# Editing a minibinder against methyl-coenzyme M reductase subunit D

Our target was subunit D of methyl-coenzyme M reductase, from the Euryarchaeota. The site lay almost entirely in loops, and offered a mixture of prolines, aromatic rings and charged side chains.

Here is the target sequence: MTDAIYPQVRIVSARFLRPDTVEQLLNRLVQVGGIRRMSINGPSLPATVPYGPARGKPNPHPDRKAIRVGNQDVQLQVQVGTIILELEDESYIPAIGEAVDEVFAEKDFSCTVQQGRYMKTRPSMSDYARYGPDADREILGIVDPRRKDGPVIIQGTK

And here is the 66-residue binder we started from: SKKELTVKTDDKDAFLYIDEDDILYIQSYEFGTRTVTFTLTDSDGNSKTYEIEVDGGKLYEIDVNQ

A model of the two together, with the target as the first chain:
Amino acid sequence: MTDAIYPQVRIVSARFLRPDTVEQLLNRLVQVGGIRRMSINGPSLPATVPYGPARGKPNPHPDRKAIRVGNQDVQLQVQVGTIILELEDESYIPAIGEAVDEVFAEKDFSCTVQQGRYMKTRPSMSDYARYGPDADREILGIVDPRRKDGPVIIQGTK
Amino acid sequence: SKKELTVKTDDKDAFLYIDEDDILYIQSYEFGTRTVTFTLTDSDGNSKTYEIEVDGGKLYEIDVNQ
Repeated sequence: MTDAIYPQVRIVSARFLRPDTVEQLLNRLVQVGGIRRMSINGPSLPATVPYGPARGKPNPHPDRKAIRVGNQDVQLQVQVGTIILELEDESYIPAIGEAVDEVFAEKDFSCTVQQGRYMKTRPSMSDYARYGPDADREILGIVDPRRKDGPVIIQGTK
Repeated sequence: SKKELTVKTDDKDAFLYIDEDDILYIQSYEFGTRTVTFTLTDSDGNSKTYEIEVDGGKLYEIDVNQ
């Protein structure tokens, strides 16, 4: 039996986004509805500097900041350059595009929206070797579908 | 006497910060490799302007007393 296929889109920014822009964009996307999962992706922002002359010091980067998306507090752990959405169906894609256009209307850079397959829909063999019985949860990030707080937000640092 | 360094830049797409141990942190919000220009000023008002080539998204940590 094949699993149901949910469409995915990738929102690619022309530069890394500051936390206020990420907050604005994610809230507009949640308002569109139809989002099953959301991933924000970019270079890691670890809590402490891992190497070099600042090793062990707290990371002073201002993008290590909590933002509020709907009723969720999200501690940013990445400098966001790409956002991936899994949608209930393709009918939400035009509204997603409009939400992106509205957020970036007054910015001096743009985002593009691309449809494709970006998130795993099932664990690979190497994922099962790494995570064992927990691979579905660790890779897919699927939580209770009756959740009222909005979509699960995964950060691409795992 | 103790001297504290400060950093200033007109580059709107760069993060720059210098901590109390004189570690300078630099990151570009733009993709690709580019030059970031900044000025270090000591507590006596002496200033010097520097340039550094950085890759976007990479955090640089520089001990300025090195």

The site took in the target's Ser13 to Arg18, a long stretch between Pro43 and Asp63, and Gln79 and Asp108. Every structure and every effect on binding here was computed, and none was measured.

A script chose the edits. Each mutant was made from the baseline, the best design up to that point, and compared with it. Unless it came out ahead, its edits were dropped.

## 1. Valine in place of Tyr29

After valine went in place of Tyr29, the binder was predicted to hold the target far more loosely than the baseline did. From a binder loop, the tyrosine had touched the target's Phe16, Arg18, His61, Asp63 and Gln79. It had also hydrogen-bonded to the target's Asp63 and, backbone to backbone, to Phe16. The mutant could not be placed with confidence. Presumably valine, short and without a hydroxyl, could supply neither the reach nor the side-chain bond.

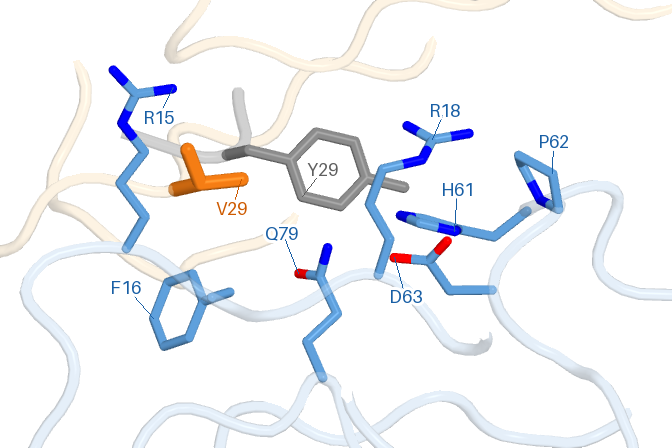
Valine in place of binder Tyr29, near the target's Phe16, Arg18 and Asp63, with the old side chain gray, the new one orange and target residues blue. These views use one predicted model apiece and draw its polar contacts as dashes; the discussion ignores those that don't recur across predictions.

## 2. Tryptophan in place of Tyr17

It seemed that tryptophan in place of Tyr17 left the predicted affinity lower. On the binder's second strand, the tyrosine had rested against the target's Pro60, a common pairing of an aromatic face with a proline ring. Tryptophan is aromatic too, yet no reliable arrangement emerged, so its double ring may have been too bulky here.

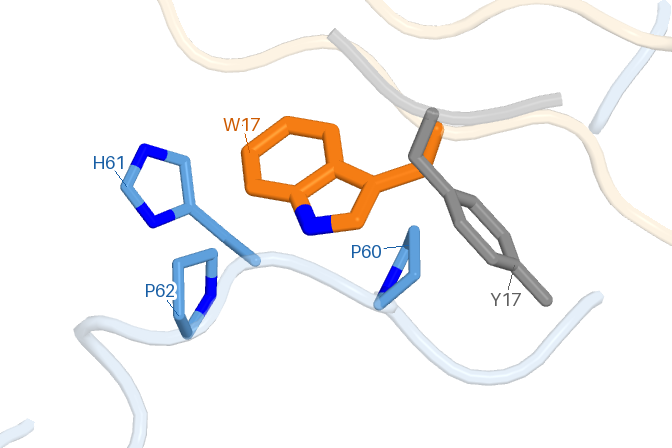
Tryptophan in place of binder Tyr17, laid onto the earlier design's pose beside the target's Pro60, His61 and Pro62.

## 3. Glutamate in place of Phe15

Glutamate in place of Phe15 likely made this a much looser binder than the baseline, by the prediction. The phenylalanine, also on the second strand, had covered the target's Pro60, His61 and Pro62. The mutant's position on the target was uncertain. A carboxylate is costly to take out of water, and two prolines would probably offer it little in return.

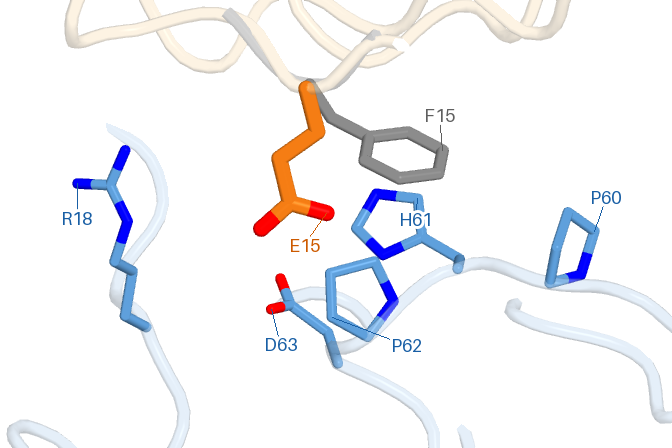
Glutamate in place of binder Phe15, laid onto the earlier design's pose near the target's Pro60, His61, Pro62 and Asp63.

## 4. Tyrosine in place of Phe15

Introducing tyrosine in place of Phe15 lowered the computed binding. The ring that had met the target's Pro60, His61 and Pro62 was still there, with just a hydroxyl added, but the complex was no longer well defined. Perhaps this largely nonpolar patch had no room or partner for a polar tip.

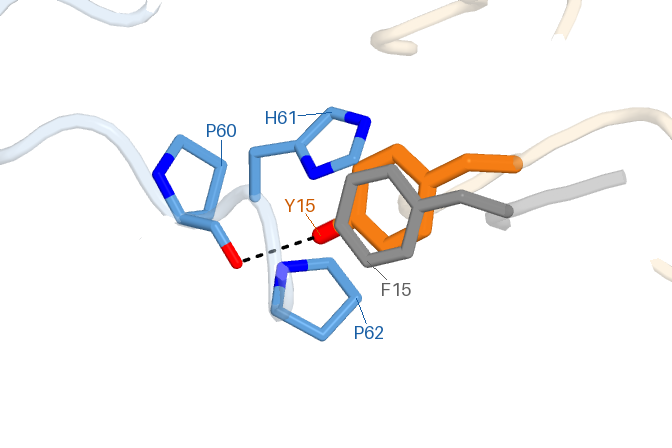
Tyrosine in place of binder Phe15, beside the target's Pro60, His61 and Pro62.

## 5. Lysine in place of Glu61, leucine in place of Ile62

With lysine in place of Glu61 and leucine in place of Ile62, predicted binding came out weaker than for the baseline. Both sat on the binder's sixth strand, where the glutamate had leaned on the target's Val49 and Ala54 and the isoleucine had only grazed Pro53. The mutant gave no dependable view of new contacts. One edit reversed a charge and the other moved a branch point, and we could not tell which mattered.

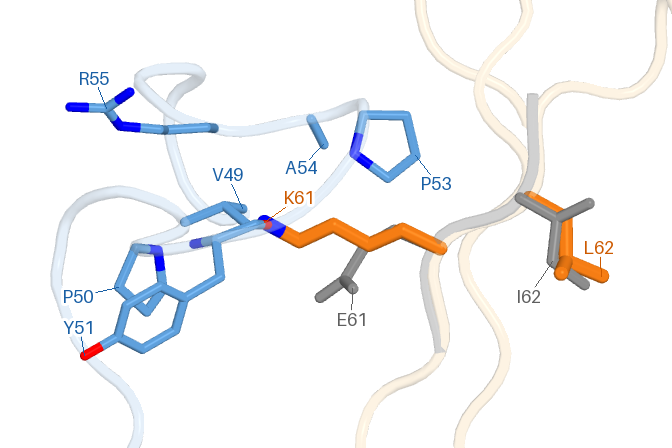
Lysine in place of binder Glu61 and leucine in place of Ile62, laid onto the earlier design's pose near the target's Val49, Pro53 and Ala54.

## 6. Asparagine in place of Asp19

Once asparagine stood in place of Asp19, the modelled grip on the target was looser than the baseline's. This second-strand aspartate had formed a salt bridge with the target's Lys57, as had the binder's Asp21. The mutant did not dock convincingly. Since asparagine keeps the shape and removes the charge, the charge was probably what counted, even with another acid close by.

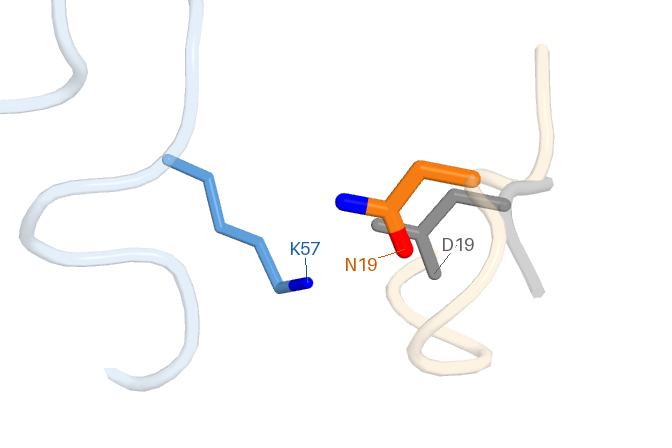
Asparagine in place of binder Asp19, next to the target's Lys57.

## 7. Asparagine in place of Asp13, serine in place of Gly57

Asparagine in place of Asp13, together with serine in place of Gly57, appeared to leave the computed affinity lower. Both were binder loop residues. The aspartate had made a salt bridge to the target's Arg15, while the glycine had just brushed the target's Phe16, Pro43 and Gln79. How the mutant sat was unclear. The lost charge could have been responsible, or crowding by the new serine, or both.

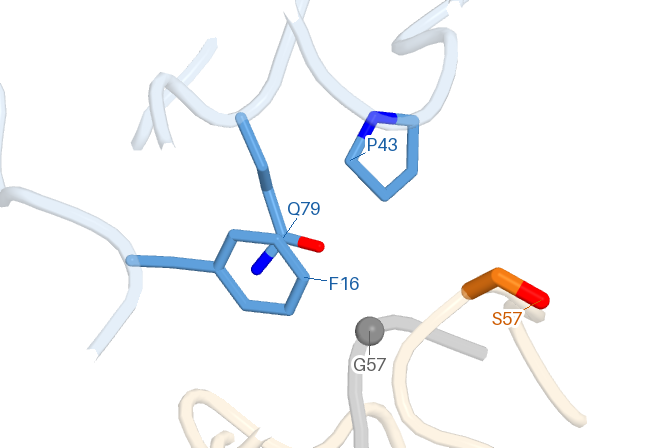
Serine in place of binder Gly57, near the target's Phe16, Pro43 and Gln79.

## 8. Lysine in place of Glu20

Lysine in place of Glu20 likely made a tighter binder than the baseline, according to the prediction. Neither side chain at this binder loop position kept up any contact with the target, so the contacts did not explain the gain. The lysine may have eased repulsion within a run of acidic binder residues, but that is a guess. This mutant became the baseline.

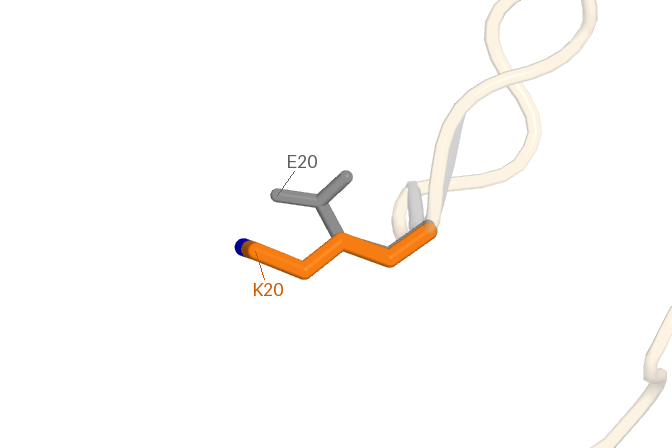
Lysine in place of binder Glu20, with no target residue close enough to be drawn.

## 9. Phenylalanine in place of Tyr29

Putting phenylalanine in place of Tyr29 sharply lowered predicted binding. In the baseline, the tyrosine had lain against the target's Phe16, Arg18, Asp63 and Gln79, with both its hydrogen bonds intact. Removing only the hydroxyl left us without a trustworthy complex. That suggested the bond to the target's Asp63 mattered greatly, and that a ring alone was not enough.

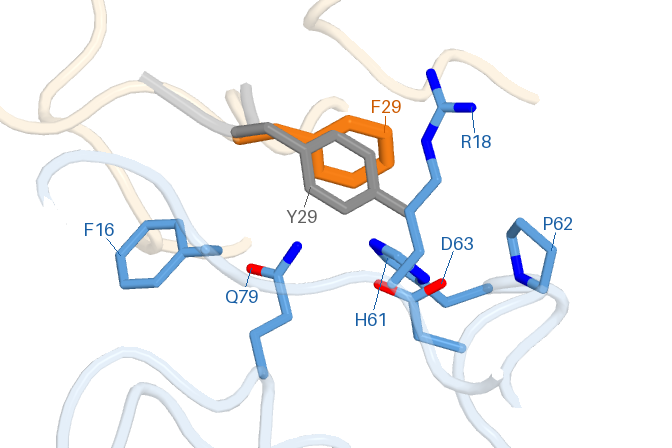
Phenylalanine in place of binder Tyr29, among the target's Phe16, Arg18, Asp63 and Gln79.

## 10. Asparagine in place of Ser1, leucine in place of Phe31

With asparagine in place of Ser1 and leucine in place of Phe31, modelled binding came out stronger than for the baseline. The binder's first residue had no lasting contact before or after. In the loop at position 31, phenylalanine had spanned the target's Ser13, Ala14, Arg15 and Phe16, whereas leucine met only Ala14 and Phe16. A smaller hydrophobic side chain may have fitted more comfortably, but neither edit was tested alone, so neither could take the credit. Both were carried forward.

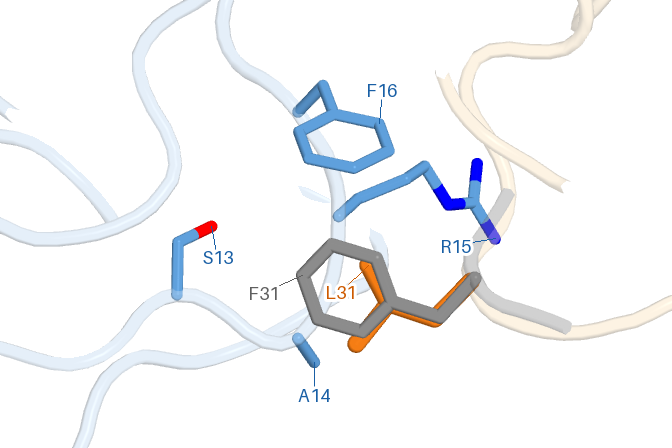
Leucine in place of binder Phe31, beside the target's Ser13, Ala14, Arg15 and Phe16.

## 11. Asparagine in place of Asp22

After the switch to asparagine in place of Asp22, the binder was expected to hold on about as tightly as the baseline. This position on its third strand did not consistently touch the target in either form. Unlike the binder's Asp19, this acid had no salt bridge to lose, which may be why its charge was dispensable. The edit was not kept.

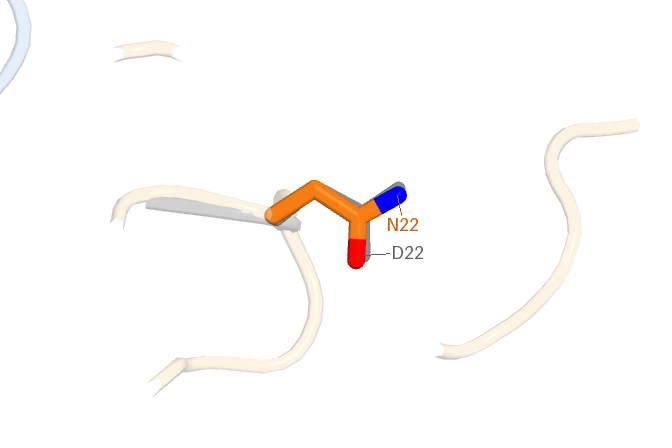
Asparagine in place of binder Asp22, with no target residue near enough to appear.

## 12. Valine in place of Tyr25

It seemed that valine in place of Tyr25 left the predicted affinity far lower. From the binder's third strand, the tyrosine had reached both Ala54 and Pro60 of the target. No settled binding mode was found for the mutant. Valine suits a strand well, but it was probably too short to bridge those two residues.

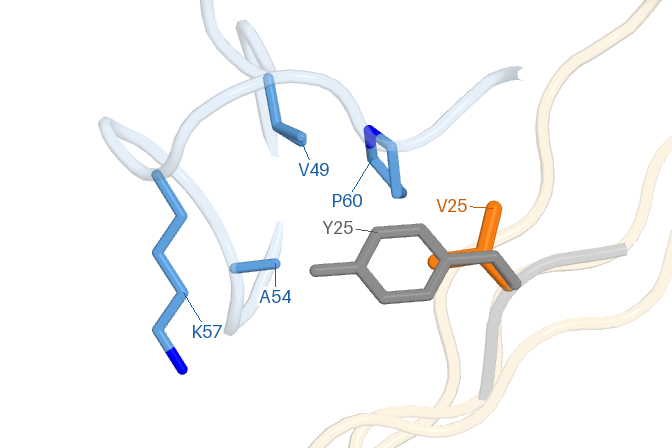
Valine in place of binder Tyr25, near the target's Val49, Ala54, Lys57 and Pro60.

## 13. Glutamine in place of Tyr29

Glutamine in place of Tyr29 made what was predicted to be a much looser binder than the baseline. The tyrosine's ring contacts, including the target's Phe16 and Arg18, and its bond to the target's Asp63 gave way to an uncertain placement. Glutamine can donate a hydrogen bond, but it is shorter and more flexible. Taken with the phenylalanine mutant, this suggested that the site wanted a hydroxyl held out on a rigid ring.

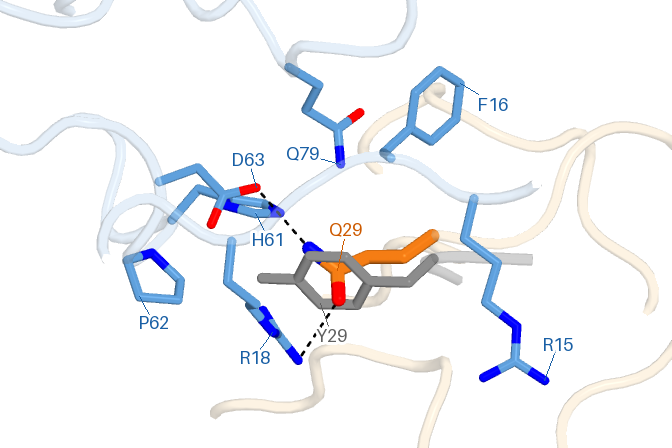
Glutamine in place of binder Tyr29, among the target's Phe16, Arg18, His61 and Asp63.

## 14. Serine in place of Gln27

Introducing serine in place of Gln27 raised the computed binding by a large margin. On the binder's third strand, glutamine had pressed against the target's His61 and hydrogen-bonded to both His61 and Gln79. Serine kept only the bond to His61. Elsewhere, the binder's Lys12 gained a salt bridge with the target's Asp108, and its Leu31 now touched the target's Arg15. The shorter side chain may have let the binder settle into a better fit overall. This became the new baseline.

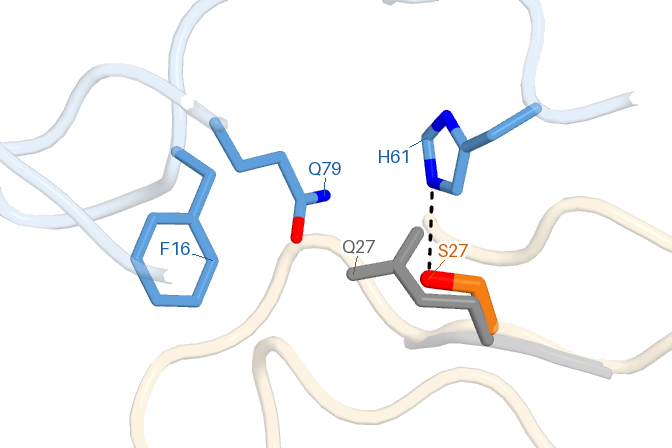
Serine in place of binder Gln27, near the target's Phe16, His61 and Gln79.

## 15. Alanine in place of Phe15

With alanine in place of Phe15, predicted binding came out weaker than for the baseline. The phenylalanine had by now been touching the target's His61 and Pro62, and alanine reached only Pro62. The binder's Tyr29 picked up a hydrogen bond to the target's Arg18, but that apparently did not make up for the lost nonpolar surface.

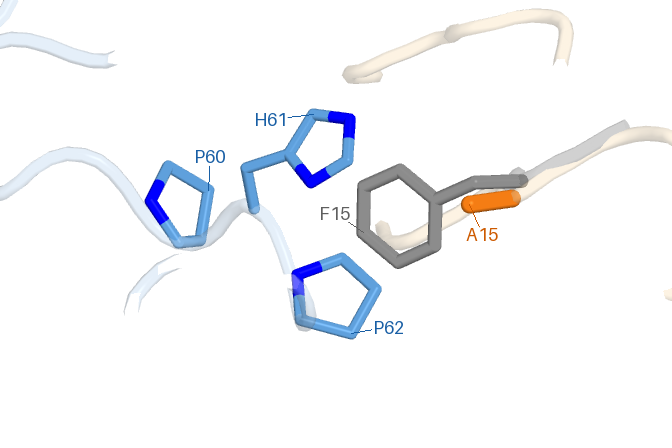
Alanine in place of binder Phe15, beside the target's Pro60, His61 and Pro62.

## 16. Alanine in place of Tyr29

After alanine was put in place of Tyr29, the binder's modelled hold was far looser than the baseline's. Here the tyrosine had been nestled among the target's Phe16, Arg18, His61 and Asp63, and without it no credible complex emerged. Alanine could in principle still make the backbone bond to Phe16, so the missing ring and hydroxyl were the likely cause.

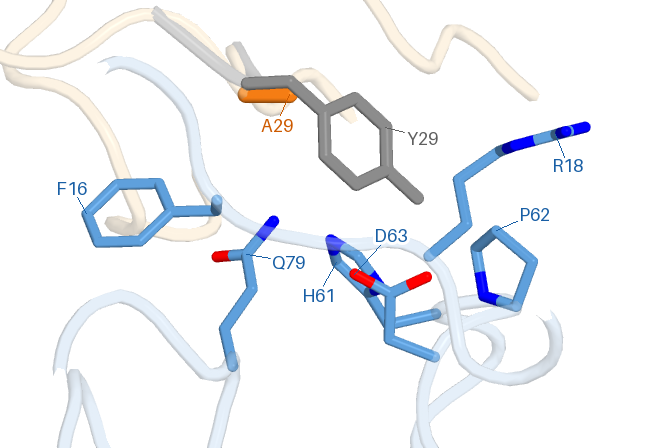
Alanine in place of binder Tyr29, facing the target's Phe16, Arg18, His61 and Asp63.

## 17. Asparagine in place of Asp22

Tried on the current baseline, asparagine in place of Asp22 seemed to leave the predicted affinity about where it was. Again, neither side chain had a persistent partner on the target. The binder's Phe15 regained its contact with the target's Pro60, to no evident benefit, and the edit was dropped.

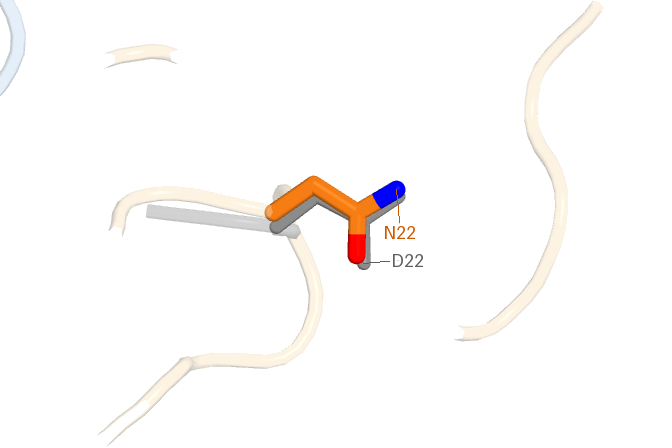
Asparagine in place of binder Asp22, with no target residue within drawing range.

## What this target wanted

The best design was the fourteenth mutant, which had a confidently modelled interface and was predicted to bind far better than the start. It carried asparagine in place of Ser1, lysine in place of Glu20, serine in place of Gln27 and leucine in place of Phe31.

Here is its sequence: NKKELTVKTDDKDAFLYIDKDDILYISSYELGTRTVTFTLTDSDGNSKTYEIEVDGGKLYEIDVNQ

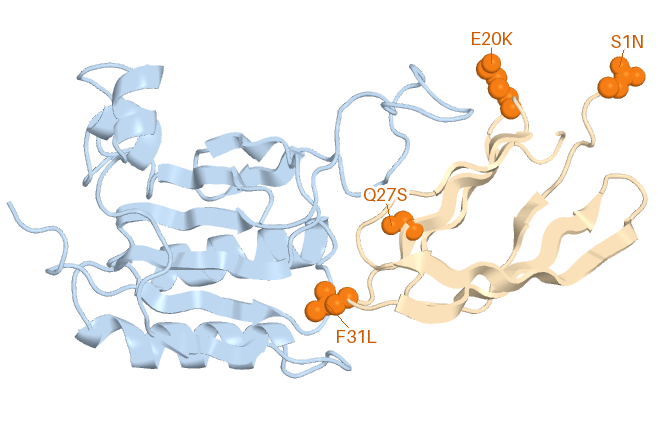
The whole final complex, with the target pale blue, the binder pale orange and the side chains that differ from the start as orange spheres.

Above all, the predictions favored tyrosine at binder position 29, with its ring against the target's Phe16 and Arg18 and its hydroxyl available to the target's Asp63. Around the target's Pro60 and Pro62 they favored aromatic rings of particular kinds: phenylalanine at binder position 15, and tyrosine at 17 and 25. Facing the target's His61, they preferred a small hydrogen-bonding serine at binder position 27.

They also favored keeping an acid at binder position 19 for the target's Lys57. The binder's Asp13, Asp21 and Lys12 made the other salt bridges, and its Ile23, Leu31 and Glu61 added close contacts, though none of these was tested alone. Away from the interface, lysine was preferred at binder position 20 for unclear reasons, while 22 accepted aspartate or asparagine.

What the predictions argued against was replacing the binder's Tyr29, shrinking its Tyr25, enlarging its Tyr17, neutralizing its Asp19, or making its Phe15 smaller, more polar or charged.